# Side-chain changes in a minibinder against the Clp protease proteolytic subunit

The target was the bacterial ATP-dependent Clp protease proteolytic subunit.

Target sequence: MSYVPIVIEPTSRGERAYDIYSRLLKERIIFVCSTVEDHMANLIVAQLLFLEAENPKKDIYIYINSPEEL

Starting binder: SEYLMKVRVQISEDESVALDIYKEDGKKNAFVRITRGDKTVEFNVPVDDPEELIRELRANGIPAAVILIFVQLLSLFAVKR

In silico complex, binder last:
């Protein structure tokens, strides 16, 4: 996908824009929509390390959209 | 023991895998829980033995995508203090 949806979040000082995946990351959610090979796995691990640094004791959720889906 | 990372992977509607990386007595271990419907399989592996993790996950039919993610995580925690 060459486009990433943008979501707008109102704040007390105006509006804050996120791509949808960045917004989900704030909720400790990683959404995987493509084949997981070495490069994709490294991207997922980088996100996991970021979330671990924020709080190592809270759960991190990964949702994999299965490629064997009929 | 002290938890270092807690990951929850949803593979399908009724199939999930949890990975908890933790430290106990100075050694890092990984606890794995596989849930399929009402059945659960649990095991522990040392963080410095990713081949054991691969064998256990493959024996339980876990997709290669999840195995790759978990193995890369273990390798990172094997060097992290």
């Amino acid at each position: 996908m060459s486009y990433v949806p943008i979501v707008i979040e109102p704040t007390s000082r105006g509006e804050r824009a996120y791509d949808i995946y960045s917004r989900l990351l704030k909720e400790r959610i990683i959404f995987v929509c493509s084949t997981v090979e070495d490069h994709m796995a490294n991207l997922i691990v980088a996100q996991l390390l970021f979330l671990e640094a924020e709080n190592p004791k809270k759960d991190i959720y990964i949702y994999i959209n299965s490629p064997e889906e009929l | 023991s002290e938890y270092l990372m807690k990951v929850r992977v949803q593979i399908s509607e009724d199939e999930s895998v949890a990975l908890d990386i933790y430290k106990e007595d100075g050694k890092k271990n990984a606890f794995v829980r596989i849930t399929r419907g009402d059945k659960t399989v649990e095991f522990n592996v040392p963080v410095d033995d990713p081949e054991e993790l691969i064998r256990e996950l493959r024996a339980n039919g876990i997709p290669a995508a999840v195995i790759l993610i978990f193995v890369q995580l273990l390798s990172l925690f094997a060097v992290k203090r």

Nothing was measured in a lab: all structures and effects on binding were predicted by a model.

## Isoleucine 69 to tyrosine

The first variant changed isoleucine 69 to tyrosine in the binder's second helix, where Ile69 rested against the target's Val36 and Ile44. Predicted affinity fell sharply. The model could not place this variant reliably, so its contacts were unknown, but the large ring probably did not fit a space suited to a compact aliphatic group. The starting binder remained the working design.

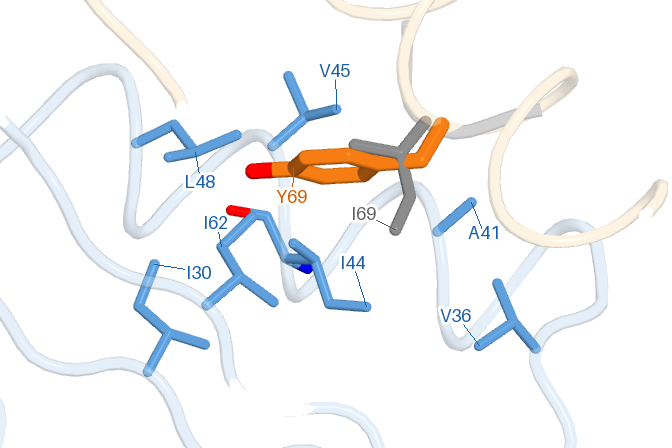
Isoleucine 69 to tyrosine, overlaid on the earlier pose, with the old side chain in gray, the new one in orange and target residues including Val36 and Ile44 in blue. Only one of the repeated predictions is pictured each time, with dashes for its possible hydrogen bonds; the text counts only contacts that most of the models share.

## Methionine 5 to tyrosine

In the binder's first strand, Met5 touched the target's Leu48 and Glu52. Changing methionine 5 to tyrosine reduced predicted binding, and the change was dropped. No dependable complex emerged. A rigid ring may have been less able than flexible methionine to follow the surface of the target helix.

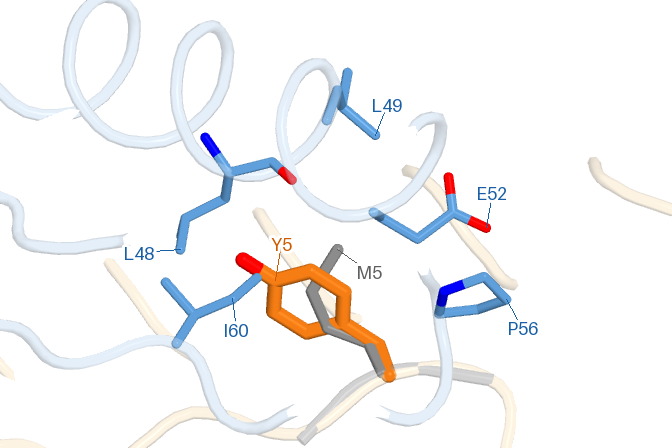
Methionine 5 to tyrosine, overlaid on the earlier pose beside target Leu48, Leu49 and Glu52.

## Lysine 80 to arginine

This variant changed lysine 80 to arginine in the binder's C-terminal loop, where the lysine formed a salt bridge with target Glu52. It was predicted to bind more tightly and became the working design. Arg80 kept the bridge, and binder Met5 gained a contact with target Leu49. Arginine's broad guanidinium group may have met the carboxylate in a better geometry, letting the nearby hydrophobic residues settle together.

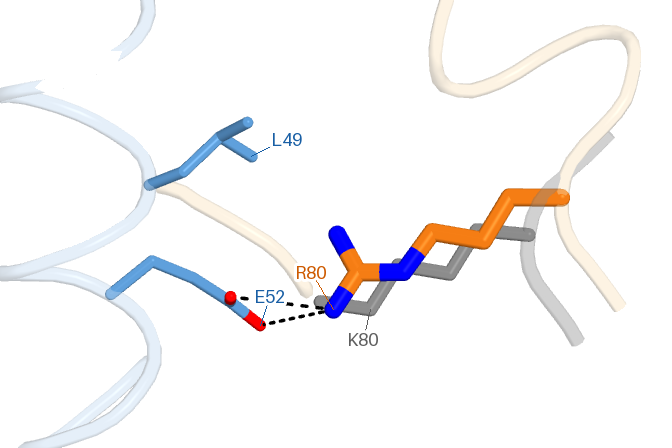
Lysine 80 to arginine, with target Leu49 and Glu52.

## Glutamine 72 to methionine

Gln72, on the binder's second helix, only grazed the target's Asp38, Ala41, Asn42 and Val45. Changing glutamine 72 to methionine left predicted binding essentially unchanged, so glutamine stayed.

Met72 sat more firmly against target Ala41, Asn42 and Val45, and binder Phe77 reached target Glu52. However, binder Leu68 lost target Val36 and Glu37, and binder Ile69 also lost Val36. The gains along one part of the helix seem to have been offset by losses along another.

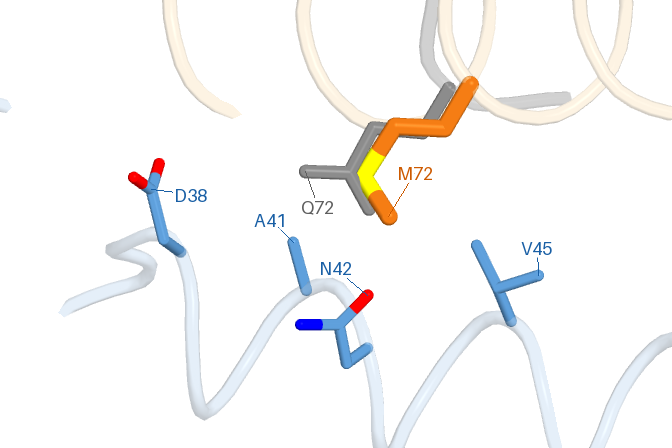
Glutamine 72 to methionine, facing target Asp38, Ala41, Asn42 and Val45.

## Leucine 4 to arginine

Next came leucine 4 to arginine, at a position in the binder's first strand that lightly brushed target Glu52 and Pro56. Predicted binding was weaker, and the leucine was retained. Arg4 made the same faint contacts and formed no salt bridge. Binder Lys6 came to lie against target Asp59, while binder Arg8 lost both its packing and its salt bridge there, which was the likely cost.

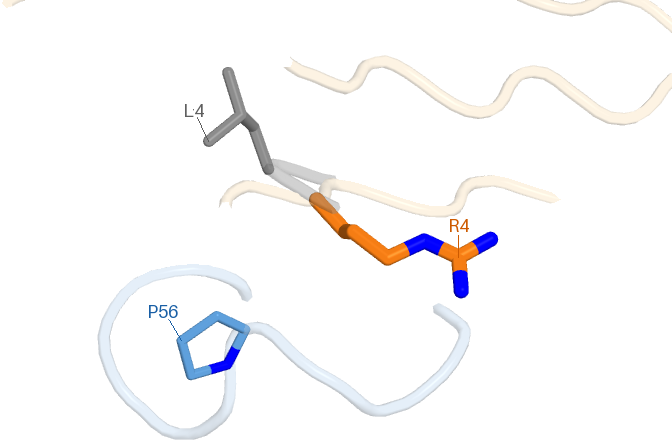
Leucine 4 to arginine, near target Pro56.

## Leucine 73 to glutamine

The binder's Leu73 lay in the second helix against target Val45 and Leu48. With leucine 73 changed to glutamine, predicted affinity fell steeply, and the variant was set aside. Its position on the target was uncertain. A polar amide would probably have given up water here without finding hydrogen-bond partners on those hydrophobic side chains.

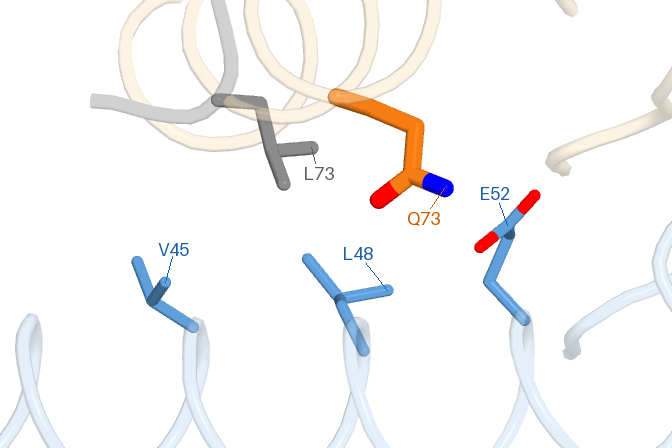
Leucine 73 to glutamine, with target Val45, Leu48 and Glu52.

## Arginine 8 to glutamate and leucine 68 to phenylalanine

This variant combined arginine 8 to glutamate in the binder's first strand with leucine 68 to phenylalanine in its second helix. Arg8 had lain against target Asp59 and Tyr61, with a salt bridge to Asp59 and backbone hydrogen bonds to target Ile60 and Ile62. Leu68 had touched target Val36, Glu37 and Ala41.

The variant was predicted to bind much more weakly, and neither change was kept. No trustworthy pose was found. Glutamate could have repelled Asp59, and phenylalanine could have crowded the helix contact, but neither change was tested alone.

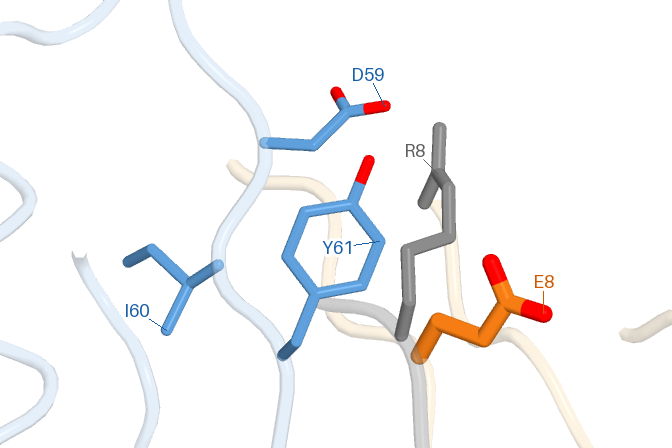
Arginine 8 to glutamate, beside target Asp59, Ile60 and Tyr61.

## Leucine 73 to methionine

Another variant changed leucine 73 to methionine, at the binder's helix contact with target Val45 and Leu48. Predicted binding was reduced, so the working design kept leucine. Met73 still reached Leu48 but no longer Val45, and binder Met5 lost target Leu49. Hydrophobicity alone was apparently not enough, and leucine's branched shape probably covered the patch better.

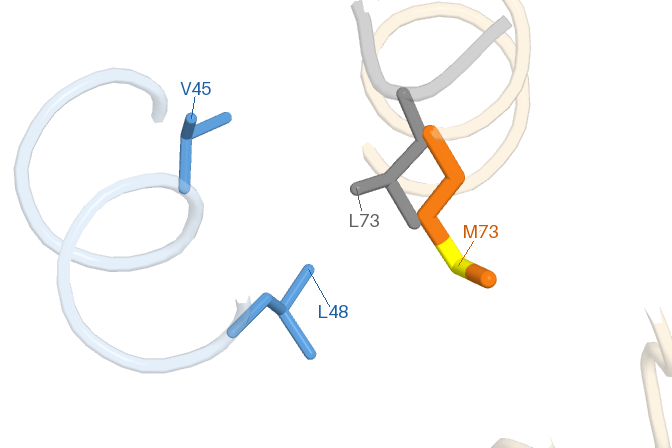
Leucine 73 to methionine, with target Val45 and Leu48.

## Valine 7 to leucine and arginine 80 to alanine

Here valine 7 to leucine came together with arginine 80 to alanine. In the binder's first strand, Val7 had touched target Leu48 and Ile62, while Arg80 in the terminal loop had paired with target Glu52. Predicted affinity stayed about level, and the working design was left as it was.

Leu7 kept valine's contacts and added target Ile60. Ala80 had no lasting contact, but binder Arg81 took over the bridge to Glu52, and binder Met5 lost target Leu49. The neighbouring arginine may have cushioned the loss of Arg80, though the effects of the two changes could not be separated.

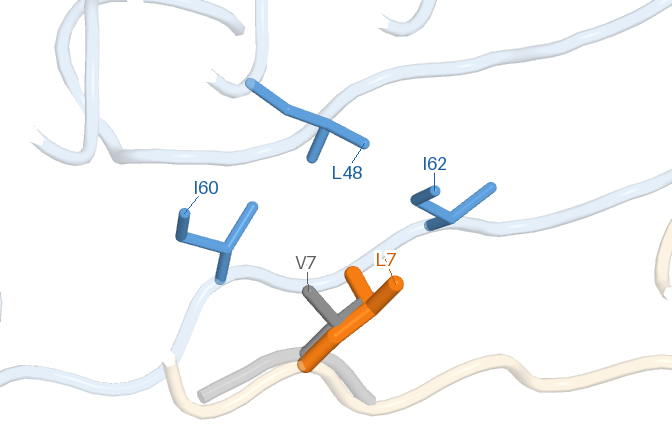
Valine 7 to leucine, among target Leu48, Ile60 and Ile62.

## Valine 9 to tryptophan

Further along the binder's first strand, Val9 nestled against target Ile62 and Ile64. Changing valine 9 to tryptophan was expected to reduce affinity greatly, and it was not carried forward. The model settled on no convincing arrangement. The indole was probably too bulky to let the binder and target strands lie side by side.

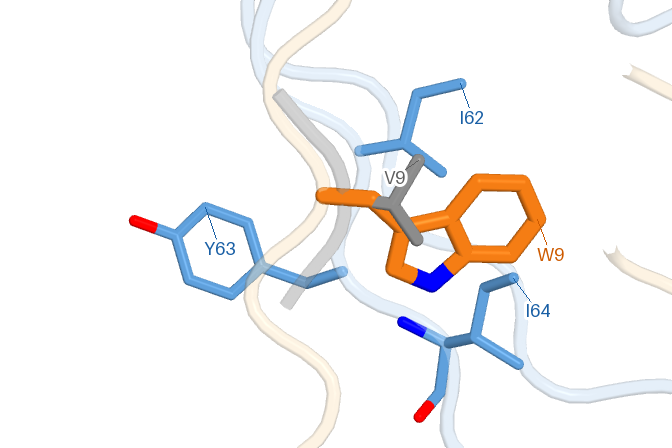
Valine 9 to tryptophan, overlaid on the earlier pose next to target Ile62, Tyr63 and Ile64.

## Lysine 6 to phenylalanine

This variant changed lysine 6 to phenylalanine in the same binder strand. Lys6 had touched target Lys57, formed a salt bridge with target Asp59 and shared a backbone hydrogen bond with target Ile60. Predicted binding was far weaker, and lysine stayed. The complex was too uncertain to read, but phenylalanine could not have kept the salt bridge and probably suited this charged target loop poorly.

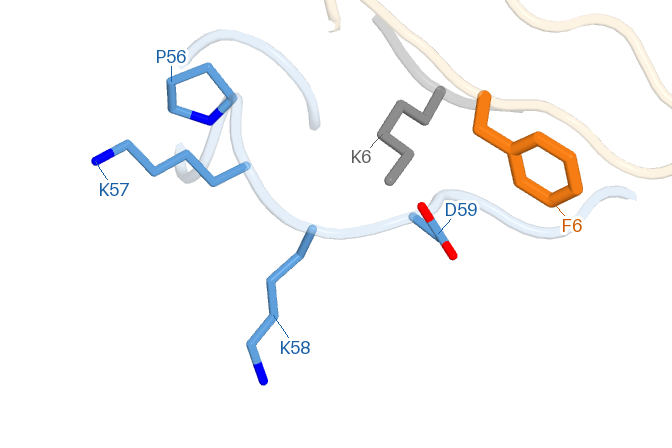
Lysine 6 to phenylalanine, by target Pro56, Lys57, Lys58 and Asp59.

## Alanine 65 to aspartate

In the binder's second helix, Ala65 touched target Val36. When alanine 65 was changed to aspartate, predicted affinity fell, and the change was discarded. Asp65 still touched Val36, so the contacts alone did not explain the result. One plausible cost was holding a carboxylate against a nonpolar side chain.

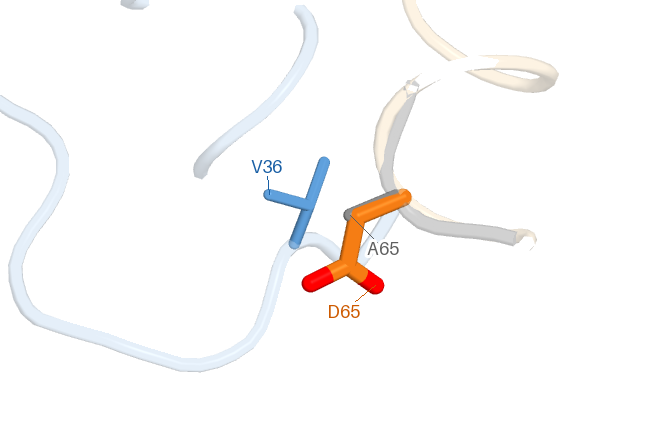
Alanine 65 to aspartate, next to target Val36.

## Tyrosine 3 to threonine

Near the start of the binder's first strand, Tyr3 made only glancing contact with target Pro56. Changing tyrosine 3 to threonine improved predicted binding, and Thr3 joined Arg80 in the working design. The threonine rested against target Lys57. Its small, beta-branched side chain favors strand geometry, which may have helped this end of the binder lie along the target loop.

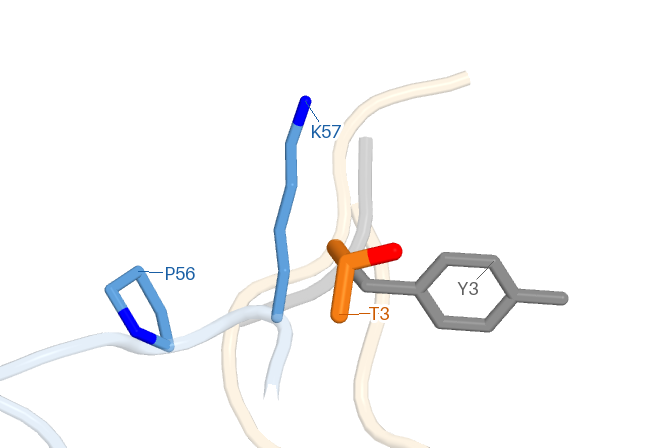
Tyrosine 3 to threonine, with target Pro56 and Lys57.

## Glycine 61 to arginine

The change of glycine 61 to arginine fell in a binder loop, at a position with no persistent target contact. Predicted binding was about the same, and glycine was retained. Arg61 found no steady partner either, presumably because it lay too far from the target.

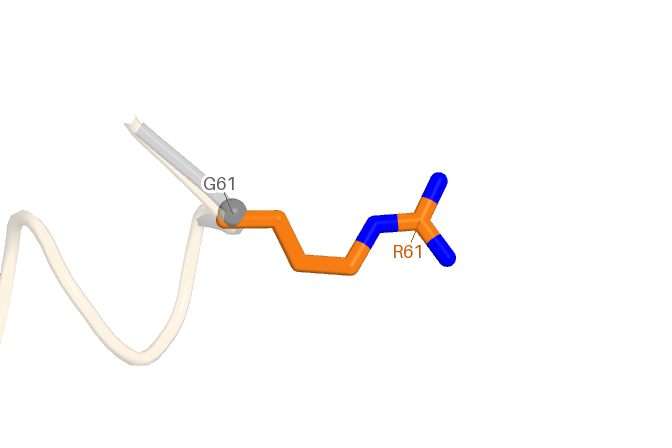
Glycine 61 to arginine, with no target residue near enough to be drawn.

## Lysine 6 to histidine

This variant changed lysine 6 to histidine. In the working design, this strand lysine lay against target Lys57 and Asp59, with its salt bridge to Asp59 and its backbone bond to target Ile60. Predicted affinity fell a long way, and the variant was dropped. It could not be positioned with confidence. Histidine is shorter than lysine and mostly neutral, so, as with phenylalanine, losing the charge pair was a likely cause.

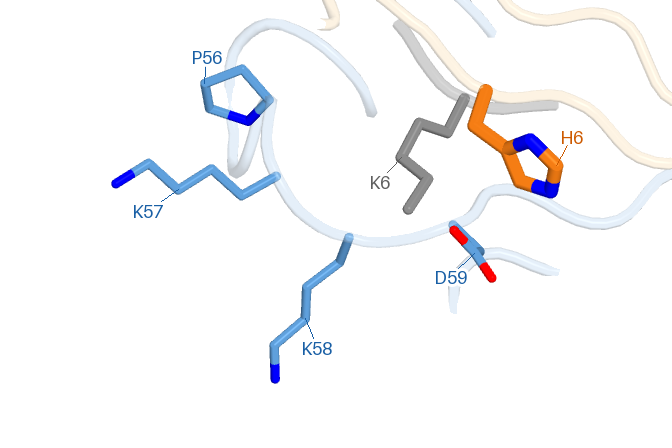
Lysine 6 to histidine, alongside target Pro56, Lys57, Lys58 and Asp59.

## Leucine 73 to glutamate

Changing leucine 73 to glutamate altered the binder helix residue that covered target Val45 and Leu48. Predicted binding was greatly reduced, and leucine again stayed. The model gave no reliable binding mode. Burying a charge on a hydrophobic patch was probably costly, which fitted the pattern of both polar replacements faring worse than methionine.

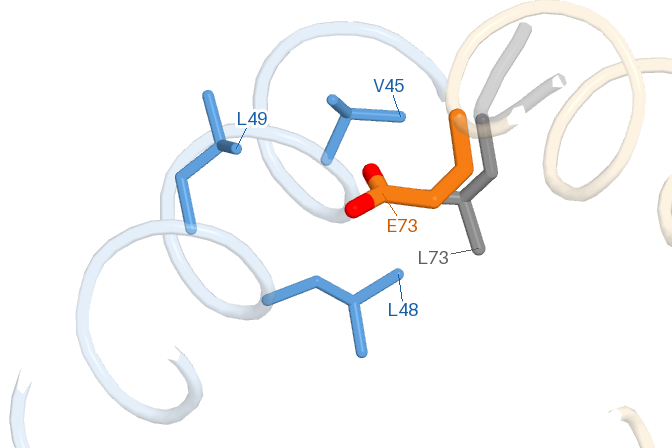
Leucine 73 to glutamate, with target Val45, Leu48 and Leu49.

## Asparagine 60 to proline and glutamine 72 to lysine

This variant paired asparagine 60 to proline, in a binder loop, with glutamine 72 to lysine, in the second helix. Asn60 had no stable contact with the target, and Gln72 only skimmed target Asp38, Ala41, Asn42 and Val45. Predicted affinity rose, and both changes entered the working design.

Lys72 formed a salt bridge with Asp38 and a hydrogen bond to Asn42, and it lay against Ala41, Asn42 and Val45. Pro60 still did not engage the target. Methionine had made similar packing contacts without a net gain, so lysine's polar interactions were a plausible source of the improvement. Proline might also have stiffened the loop, however, and no variant isolated either change.

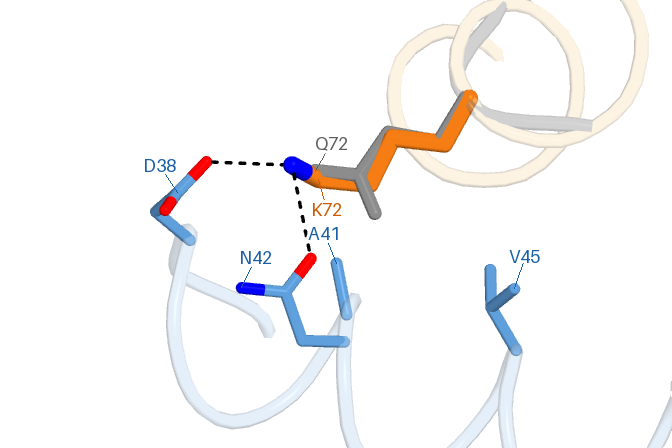
Glutamine 72 to lysine, facing target Asp38, Ala41, Asn42 and Val45.

## The final design

The best design overall carried tyrosine 3 to threonine, asparagine 60 to proline, glutamine 72 to lysine and lysine 80 to arginine. It was predicted to bind much more tightly than the starting binder, and its interface was modelled with confidence.

Final binder: SETLMKVRVQISEDESVALDIYKEDGKKNAFVRITRGDKTVEFNVPVDDPEELIRELRAPGIPAAVILIFVKLLSLFAVRR

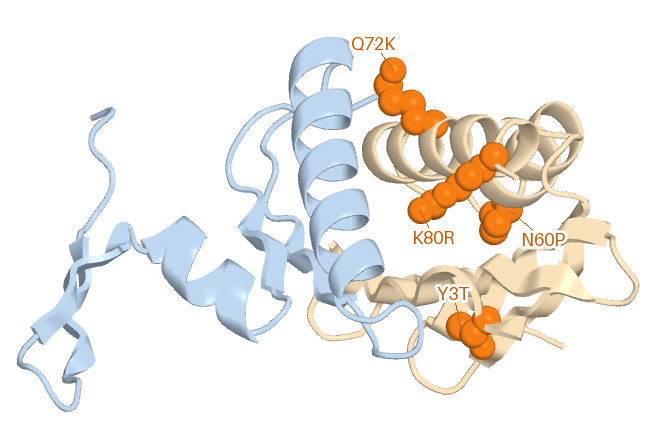
The whole final complex, with the target in pale blue, the binder in pale orange and side chains that differ from the start as orange spheres.

## What this target wants from a binder

The predictions favored a binder strand paired with the target's own, with the backbones of binder Lys6, Arg8 and Gln10 bonded to target Ile60, Ile62 and Ile64. On one face, long positive side chains at binder positions 6 and 8 met target Asp59. On the other, the modestly sized hydrophobic residues Met5, Val7 and Val9 covered target Leu48, Leu49, Ile62 and Ile64. Threonine was preferred to tyrosine at binder position 3.

Along the binder's second helix, the predictions favored aliphatic residues. Ala65, Leu68, Ile69, Leu73 and Leu76 followed the target surface from Val36 to Leu49, and leucine outperformed every replacement tried at position 73. Positive residues at the margins suited the target's acidic groups, with binder Lys72 meeting Asp38 and binder Arg80 meeting Glu52, although Lys72 was only assessed together with Pro60.

The predictions argued against the aromatic replacements tried at binder positions 5, 6, 9 and 69, polar or acidic residues at 73, aspartate at 65, arginine at 4, and glutamate at 8 combined with phenylalanine at 68. An added contact did not reliably raise predicted affinity when others were lost along with it.